Designing a nanobody against (R)-2-hydroxyglutarate dehydrogenase

The target is (R)-2-hydroxyglutarate dehydrogenase (hgdH) from Acidaminococcus fermentans.

Target sequence: MKVLCYGVRDVELPIFEACNKEFGYDIKCVPDYLNTKETAEMAAGFDAVILRGNCFANKQNLDIYKKLGVKYILTRTAGTDHIDKEYAKELGFPMAFVPRYSPNAIAELAVTQAMMLLRHTAYTTSRTAKKNFKVDAFMFSKEVRNCTVGVVGLGRIGRVAAQIFHGMGATVIGEDVFEIKGIEDYCTQVSLDEVLEKSDIITIHAPYIKENGAVVTRDFLKKMKDGAILVNCARGQLVDTEAVIEAVESGKLGGYGCDVLDGEASVFGKDLEGQKLENPLFEKLVDLYPRVLITPHLGSYTDEAVKNMVEVSYQNLKDLAETGDCPNKIK

Starting nanobody sequence: QLQLVESGGGLVQPGGSLRLSCAASGFTFSSYAMAWVRQPHGKGLEYIATISYSGSTTYYSDSVKGRFTISRDNAKNTLYLQMNSLKPEDTAMYYCARTIYVDESGWTYDYKGQGTQVTVSS

Co-folded model of the target and the binder:
């Protein structure tokens, strides 16, 4: 079976090859995304494609895939909005996705940002990179073992974040809309108000539910401890960006870390050095460095996350080809 | 075995109030987030409100915020919806729903009751 893999970066190639040892596909990995007629036509002679989120399986590209004889559409993503699912079903394409790939990857990045804010390492290392080794009062830090860490959202990722902070010696409390069993050894489940009142560090791992809107609102921030740290490596829409900027400027937040932004497509993946950003809120966020840390959606850019995305995609293809179904089928 | 039984619907004039109840059985009610959804005649389901397992956190759709209040009594395995300042556009079949996680995709409703009709008309 011939498989075309889009949006593959050079560092990922060994993972694609190693995972294929158990499947034996004839794989071709390209750095291109499915975004034009020309990139859709690259699938000529292929049986299946593996997409990323910047790939657009729209009506035009699906028509091209049908004409070329592509049989299976896989995406190594949890999100599927880049695929016209109804039209793909109409054309008879079986489709599958990767709902889970590495909670550790996301949790570790959140912990990293929290610790950088707590210990002032972005501030300090940016100064030593310019040969300034002077110690000042801003570098004085609270140890995480003397902190209460609040985890908002106790799904798979939130529980890993809770475990890591617990292992570092923090007092860990968490909130979820469901009762979460089996966490008592590393996390006390409490109300959201208690998380807000007690936490020195809050990390967000809740899903975004459009009907509910943002979780981190002005009221949320008002209830937080003065000088607390907030981290969002989940979804950009969970946070009112303007409210967070106001809270950092006033000193209500001691620091803010994120791997996601509402509207991030306008900046992430681009080299905009020396340019004014079109979104004035993003311009303000960048100006607040090092009290604000922004990573450009790197949560799943790890060896284990890529390995799991690729392995699950290869298994999804095998299941679809052998039985016409799979556990991760897009319905 | 799993059952959600809604009650308390009826006919009410605009500006009036109703209190809906949902009796739950066949599962550990106090472990689940619960929701109210509604279906106007000939239309799809509309989200109304969600309440956390303990009742400590609530969410509301913009269409009902400030007028409706979701609550629960875990000792009685009962979910409630207090509806005030009712409008004709609130006319619908109202359903009590159990929610479950769908990983990074969020949550969904895995069971819905039979519903109770609310009609707001002069």
């Amino acid at each position: 079976m011939k498989v075309l893999c889009y949006g593959v970066r050079d560092v990922e190639l060994p993972i694609f090859e190693a995972c294929n040892k158990e499947f034996g596909y004839d794989i071709k990995c390209v750095p291109d995304y499915l975004n034009t007629k020309e990139t859709a036509e690259m699938a000529a002679g292929f049986d299946a494609v593996i997409l990323r989120g910047n790939c657009f399986a729209n009506k035009q590209n699906l028509d091209i895939y049908k004409k070329l004889g592509v049989k299976y559409i896989l995406t190594r993503t949890a999100g599927t909005d880049h695929i016209d699912k109804e039209y793909a079903k109409e054309l008879g394409f079986p489709m599958a996705f990767v709902p889970r790939y590495s909670p550790n990857a996301i949790a570790e990045l959140a912990v990293t940002q929290a610790m950088m804010l707590l210990r002032h390492t972005a501030y300090t290392t940016s100064r030593t990179a310019k040969k300034n080794f002077k110690v000042d009062a801003f570098m004085f830090s609270k140890e995480v073992r003397n902190c209460t860490v609040g985890v908002v959202g106790l799904g798979r990722i939130g529980r890993v974040a809770a475990q890591i902070f617990h292992g570092m010696g923090a007092t860990v409390i968490g909130e979820d809309v469901f009762e979460i069993k089996g966490i008592e050894d590393y996390c006390t489940q409490v109300s959201l108000d208690e998380v807000l009142e007690k936490s020195d560090i809050i990390t967000i791992h809740a899903p975004y539910i459009k009907e509910n809107g943002a979780v981190v609102t002005r009221d949320f921030l008002k209830k937080m401890k003065d000088g607390a740290i907030l981290v969002n490596c989940a979804r950009g829409q969970l946070v009112d960006t303007e409210a967070v900027i106001e809270a950092v400027e006033s000193g209500k937040l001691g620091g803010y870390g994120c791997d996601v932004l509402d509207g991030e497509a306008s900046v992430f993946g681009k080299d905009l050095e020396g340019q004014k950003l079109e979104n004035p809120l993003f311009e303000k966020l960048v100006d607040l460095y090092p009290r604000v840390l922004i990573t450009p959606h790197l949560g799943s850019y790890t060896d284990e996350a890529v390995k799991n995305m690729v392995e699950v995609s290869y298994q999804n293809l095998k299941d679809l080809a052998e039985t016409g179904d799979c556990p991760n089928k897009i319905k | 075995q799993l059952q959600l039984v809604e009650s308390g619907g009826g006919l009410v004039q605009p500006g009036g109030s109703l209190r809906l109840s949902c009796a739950a059985s066949g599962f550990t009610f106090s472990s689940y987030a619960m929701a109210w959804v509604r279906q106007p005649h000939g239309k799809g389901l509309e989200y109304i409100a969600t309440i956390s397992y303990s009742g400590s956190t609530t969410y509301y759709s913009d269409s009902v915020k400030g007028r409706f209040t979701i609550s629960r009594d875990n000792a009685k395995n009962t979910l409630y919806l207090q509806m005030n300042s009712l409008k004709p556009e609130d006319t619908a079949m109202y359903y009590c729903a159990r929610t479950i996680y769908v990983d990074e995709s969020g949550w969904t409703y895995d069971y819905k009751g039979q519903g109770t009709q609310v009609t707001v008309s002069s």

Nothing here is measured in an assay: every structure and every effect on binding is a model's prediction.

1. Does the starting binder tolerate Y32M, I100M, Y101N, G106M and W107I without losing predicted affinity? No, the predicted loss is large. In the starting design, binder Y101 hydrogen-bonds to target D176 and lies against target F178 and P207, while binder W107 covers target V177, F178 and I209. The other three positions only graze these loops. After the changes, the binder cannot be placed reliably. Removing two aromatic rings from a largely hydrophobic patch is a likely cause, though the five changes cannot be separated. The starting design is kept.

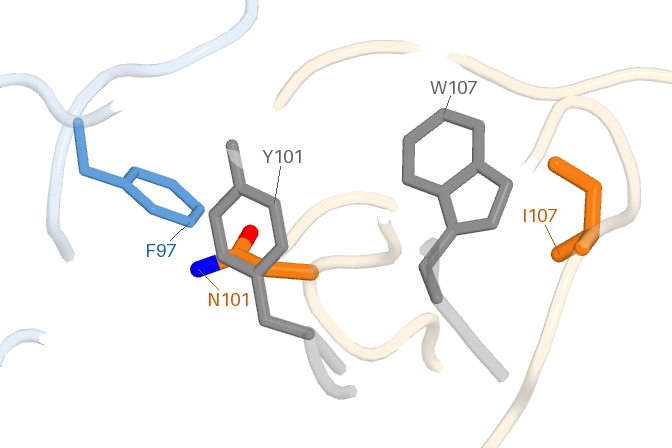
Y101N and W107I near target F97, with the old binder overlaid on the new pose, old side chains in gray, new ones in orange and the target in blue. In every panel, a dashed line is a polar contact in that particular model; the text follows the consensus of the predictions, so the two can differ.

2. Is the variant with T57R, Y59W, Y101T, V102Y and W107Y predicted to bind more strongly than the starting design? Yes, it is stronger in the model, and all five changes carry forward. Binder T57 only brushes target E175 and L192, whereas the longer R57 rests against both and forms a salt bridge with E175. Binder W59 keeps the contact with target N212 and adds V177. In exchange, binder T101 gives up the hydrogen bond to target D176, and binder Y107 retains only target I209. Position 102 has no lasting contact either way. The pose shifts: binder E104 gains a salt bridge to target R235, while the losses include binder D103's bridge to target R100. The added reach at 57 and 59 may outweigh what is lost, but neither change is tested alone.

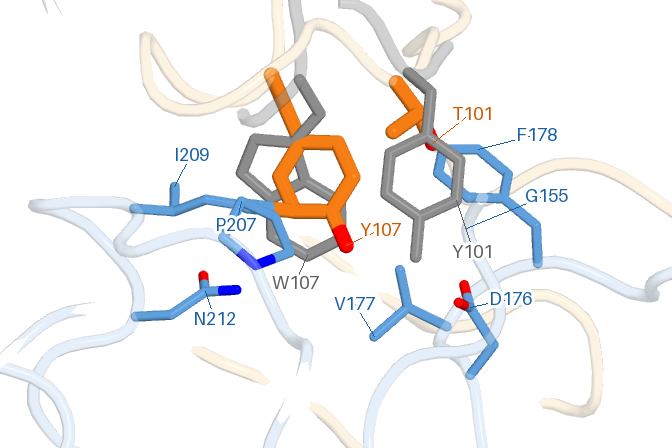
W107Y and Y101T with target D176, V177, F178, P207 and I209.

3. What is the predicted binding outcome of S52Y with S105V? A large reduction, so neither is kept. Binder S52 sits against target V177, and binder S105 has no regular partner. The variant finds no dependable pose, leaving no new contacts to read. A tyrosine may be too bulky where serine fits, especially as neighboring binder Y53 makes a backbone hydrogen bond with that same valine, but S105V could also contribute.

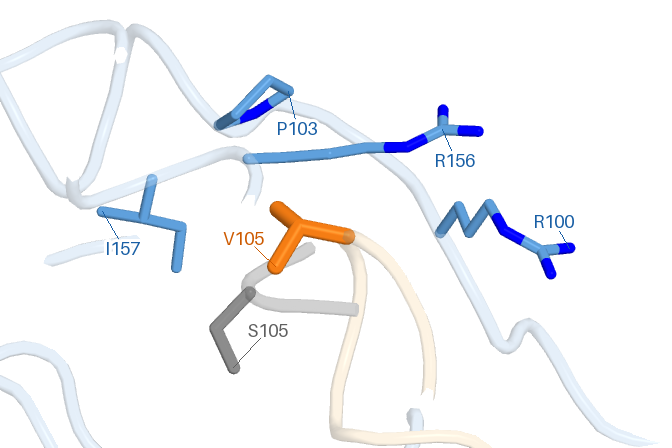
S105V near target R100, P103, R156 and I157, with the old binder overlaid on the new pose.

4. In what direction, if any, do Y107L and T108Y move predicted binding? It stays about where it is, and the best design so far stands. Leucine at binder position 107 touches target I209 as tyrosine does, and binder Y108 adds a hydrogen bond to target T80 where threonine has no stable contact. An aliphatic side chain seems able to serve at 107 in this setting, although the new bond could be hiding a cost.

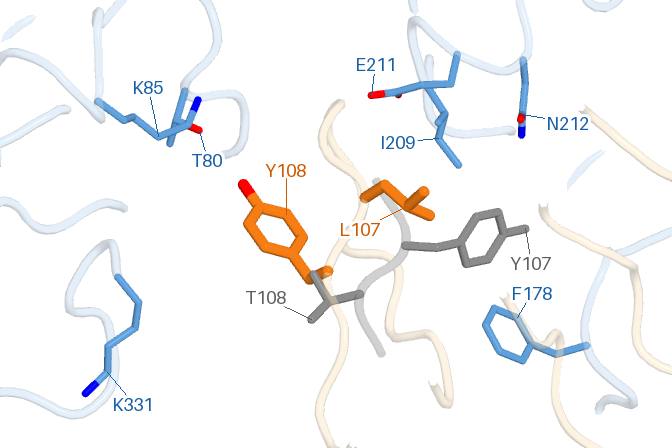
Y107L and T108Y with target T80, F178, I209 and N212.

5. Are T101K and Y102I tolerated without loss of predicted affinity? Yes, and computed affinity even improves, so both are adopted. Binder T101 only skims target F178, but K101 lies along that ring and forms a salt bridge with target D176. Lysine suits such a spot, offering a hydrocarbon stem to the ring and a positive tip to the acid. Elsewhere, binder Y32 and Y107 gain contacts with target F178 and P207, respectively, and binder E104 lets go of target R235. Since neither residue at 102 holds on to the target, the lysine is the likelier source of the gain, though this is an inference.

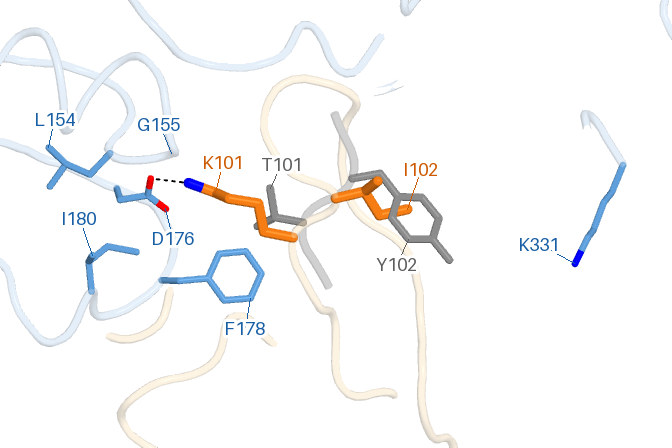
T101K and Y102I with target G155, D176, F178 and I180.

6. Is the K101R and I102F variant expected to be a stronger binder than the best design so far? No, the two are predicted to be about equivalent, and the changes are dropped. Binder R101 keeps lysine's contacts with target D176 and F178 and also reaches G155. Binder F102 meets target F97, where isoleucine has no partner, while binder Y32 loses its packing against target F178. New contacts do not always bring a predicted gain.

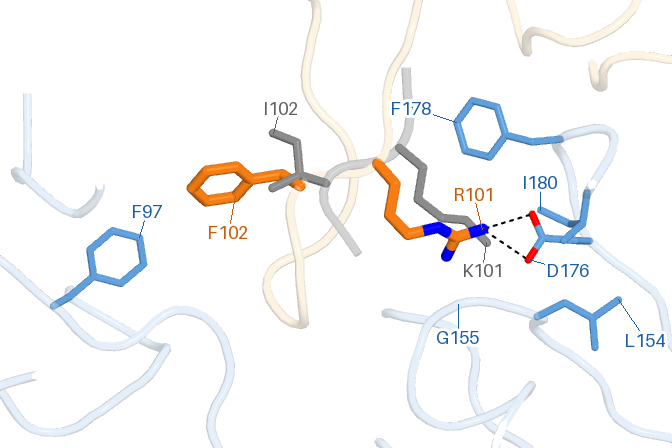
K101R and I102F with target F97, G155, D176 and F178.

7. What happens to predicted binding with R98K, K101E and I102W? It falls, and the design is set aside. Binder E101 loses the salt bridge to target D176 and pairs with target R100 instead. Binder W102 now touches target F178, but binder Y107 comes away from target V177, F178 and P207. Position 98 stays out of contact. Plausibly, repulsion from target D176 turns the glutamate away and disturbs the binder loop's packing.

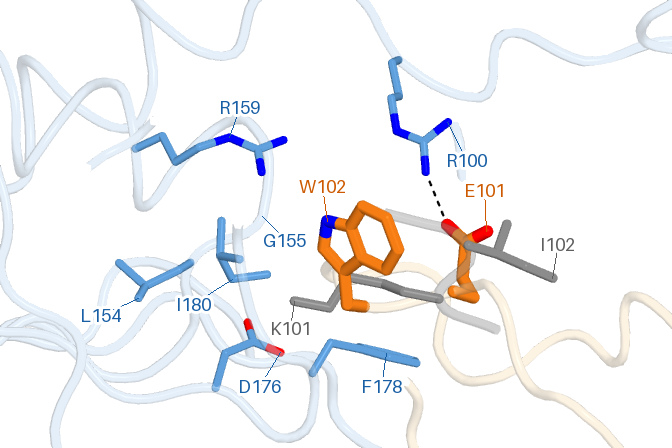
K101E and I102W with target R100, D176 and F178.

8. Which way, if any, do I102V and T108R shift predicted binding? Neither way to speak of, so the best design so far is unchanged. Neither binder position engages the target steadily, before or after, which may be why even an added charge matters little. Gains nearby, including a hydrogen bond from binder S105 to the backbone of target A78, bring no clear benefit.

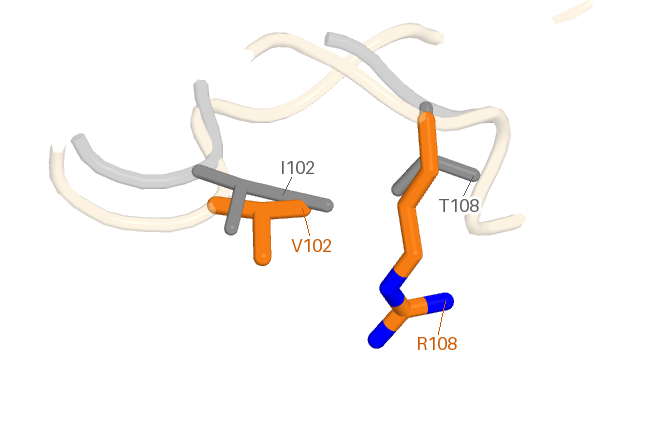
I102V and T108R, with no target residue close enough to draw.

9. Can the binder take K101R and T108R without losing predicted affinity? Yes, computed affinity is essentially unchanged, and the pair is not adopted. Binder R101 again preserves the salt bridge to target D176 and the contact with F178 while adding G155. Binder R108, unlike the threonine it replaces, comes near target K331, an unfavorable meeting of like charges that shows no clear net cost here.

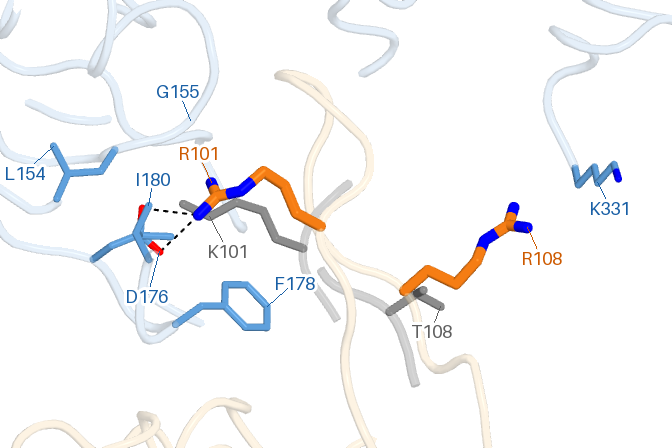
K101R and T108R with target G155, D176, F178 and K331.

10. Does combining K101R, I102V and T108R give a stronger predicted binder than the best design so far? Yes, slightly stronger in the model, and all three carry forward. Binder R101 adds target G155 to lysine's contacts with target D176 and F178, while positions 102 and 108 have no persistent partners before or after. The same arginine contacts bring no gain in designs 6 and 9, so the contacts do not explain this small edge.

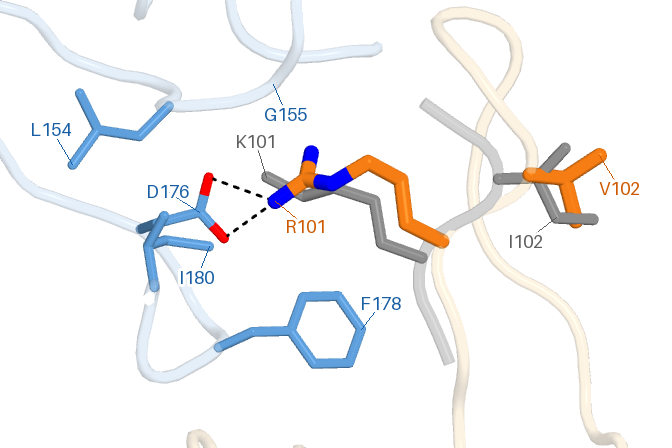
K101R and I102V with target G155, D176, F178 and I180.

11. What is the modelled binding outcome of T99M? No meaningful shift, and threonine stays. Both side chains at binder position 99 rest against target F178. Methionine is longer and more hydrophobic, but the smaller residue appears to supply all the contact that is useful here.

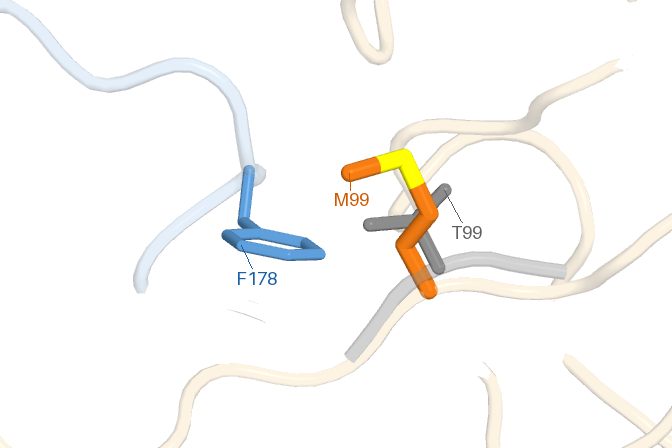
T99M beside target F178.

12. In what direction, if any, do D103I, E104F and Y107F move predicted binding? Sharply downward, and none is kept. Binder I103 still touches target R100 but cannot form aspartate's salt bridge. Position 104 trades target I157 for A78, P99 and R100. Binder F107 keeps target V177, F178 and I209 but loses P207. Elsewhere, binder R101 loses target G155, and binder R108 approaches the like charge of target K331. Stripping two acids from a loop that faces target arginines is a plausible cause, though the missing tyrosine hydroxyl may matter too.

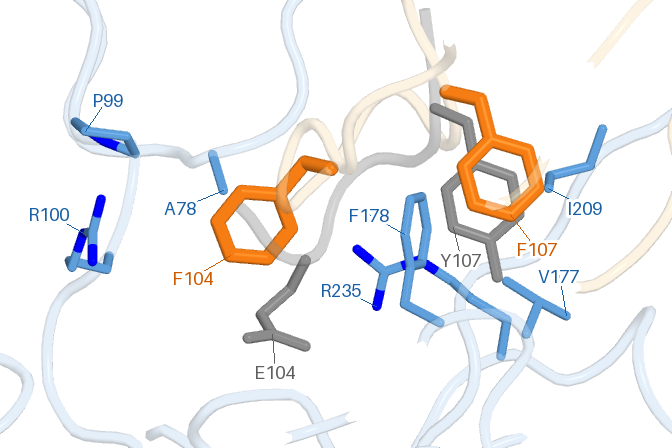
Y107F and E104F with target A78, P99, R100, V177, F178 and I209.

13. Are R101E, V102L and R108T tolerated without loss of predicted affinity? No, the model expects affinity to drop, and the changes are discarded. Binder E101 still lies against target F178 but loses the salt bridge to target D176 and the contact with G155. Positions 102 and 108 remain unengaged, and a new bridge from binder E104 to target R156 does not make up the difference. Together with design 7, this suggests that an acid at 101 is a poor match for target D176.

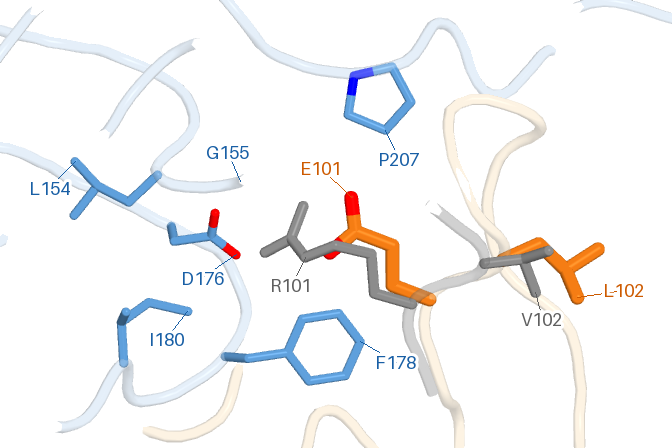
R101E and V102L with target G155, D176, F178 and P207.

14. Is the R98K variant predicted to bind more strongly than the best design so far? No, it comes out about equal, and arginine stays. Neither side chain at binder position 98 makes a lasting target contact, and the positive charge is preserved. Binder Y53 gains target Q189 while binder R101 loses target F178. The neutral result suggests that R98K is not the main problem in design 7.

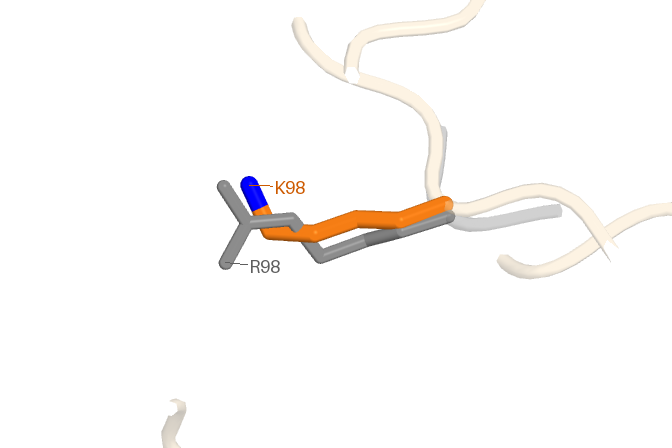
R98K, with no target residue close enough to draw.

The best design overall is design 10, which is predicted to bind far better than the start. It carries T57R, Y59W, Y101R, W107Y and T108R, with position 102 back at its original valine.

Final sequence: QLQLVESGGGLVQPGGSLRLSCAASGFTFSSYAMAWVRQPHGKGLEYIATISYSGSRTWYSDSVKGRFTISRDNAKNTLYLQMNSLKPEDTAMYYCARTIRVDESGYRYDYKGQGTQVTVSS

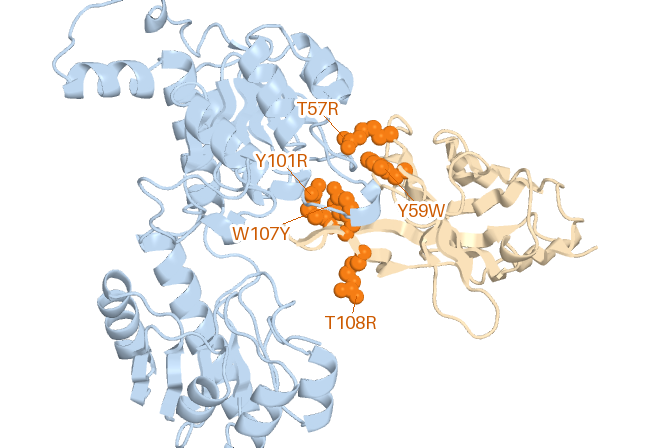
The whole final complex, with the target in pale blue, the binder in pale orange and the side chains that differ from the start as orange spheres.

The predictions favor a binder built around the target stretch from E175 to E179. In the confidently modelled final interface, binder S31 and Y53 make backbone hydrogen bonds to target E179 and V177, while the small binder residues A33, S52 and T99 fit against target V177 or F178. Larger hydrophobic side chains extend the contact: binder W59 spans target V177 and N212, and binder Y107 covers target V177, F178, P207 and I209.

Around this core, the predictions favor matched charges: arginine at binder 57 for target E175, lysine or arginine at binder 101 for target D176, and aspartate at binder 103 for target R100. Binder positions 102 and 108 accept varied side chains. They disfavor an acid at 101 and, on the evidence of combined changes only, a bulky ring at 52, removing the rings at 101 and 107 together, and replacing the acids at 103 and 104 with hydrophobic residues.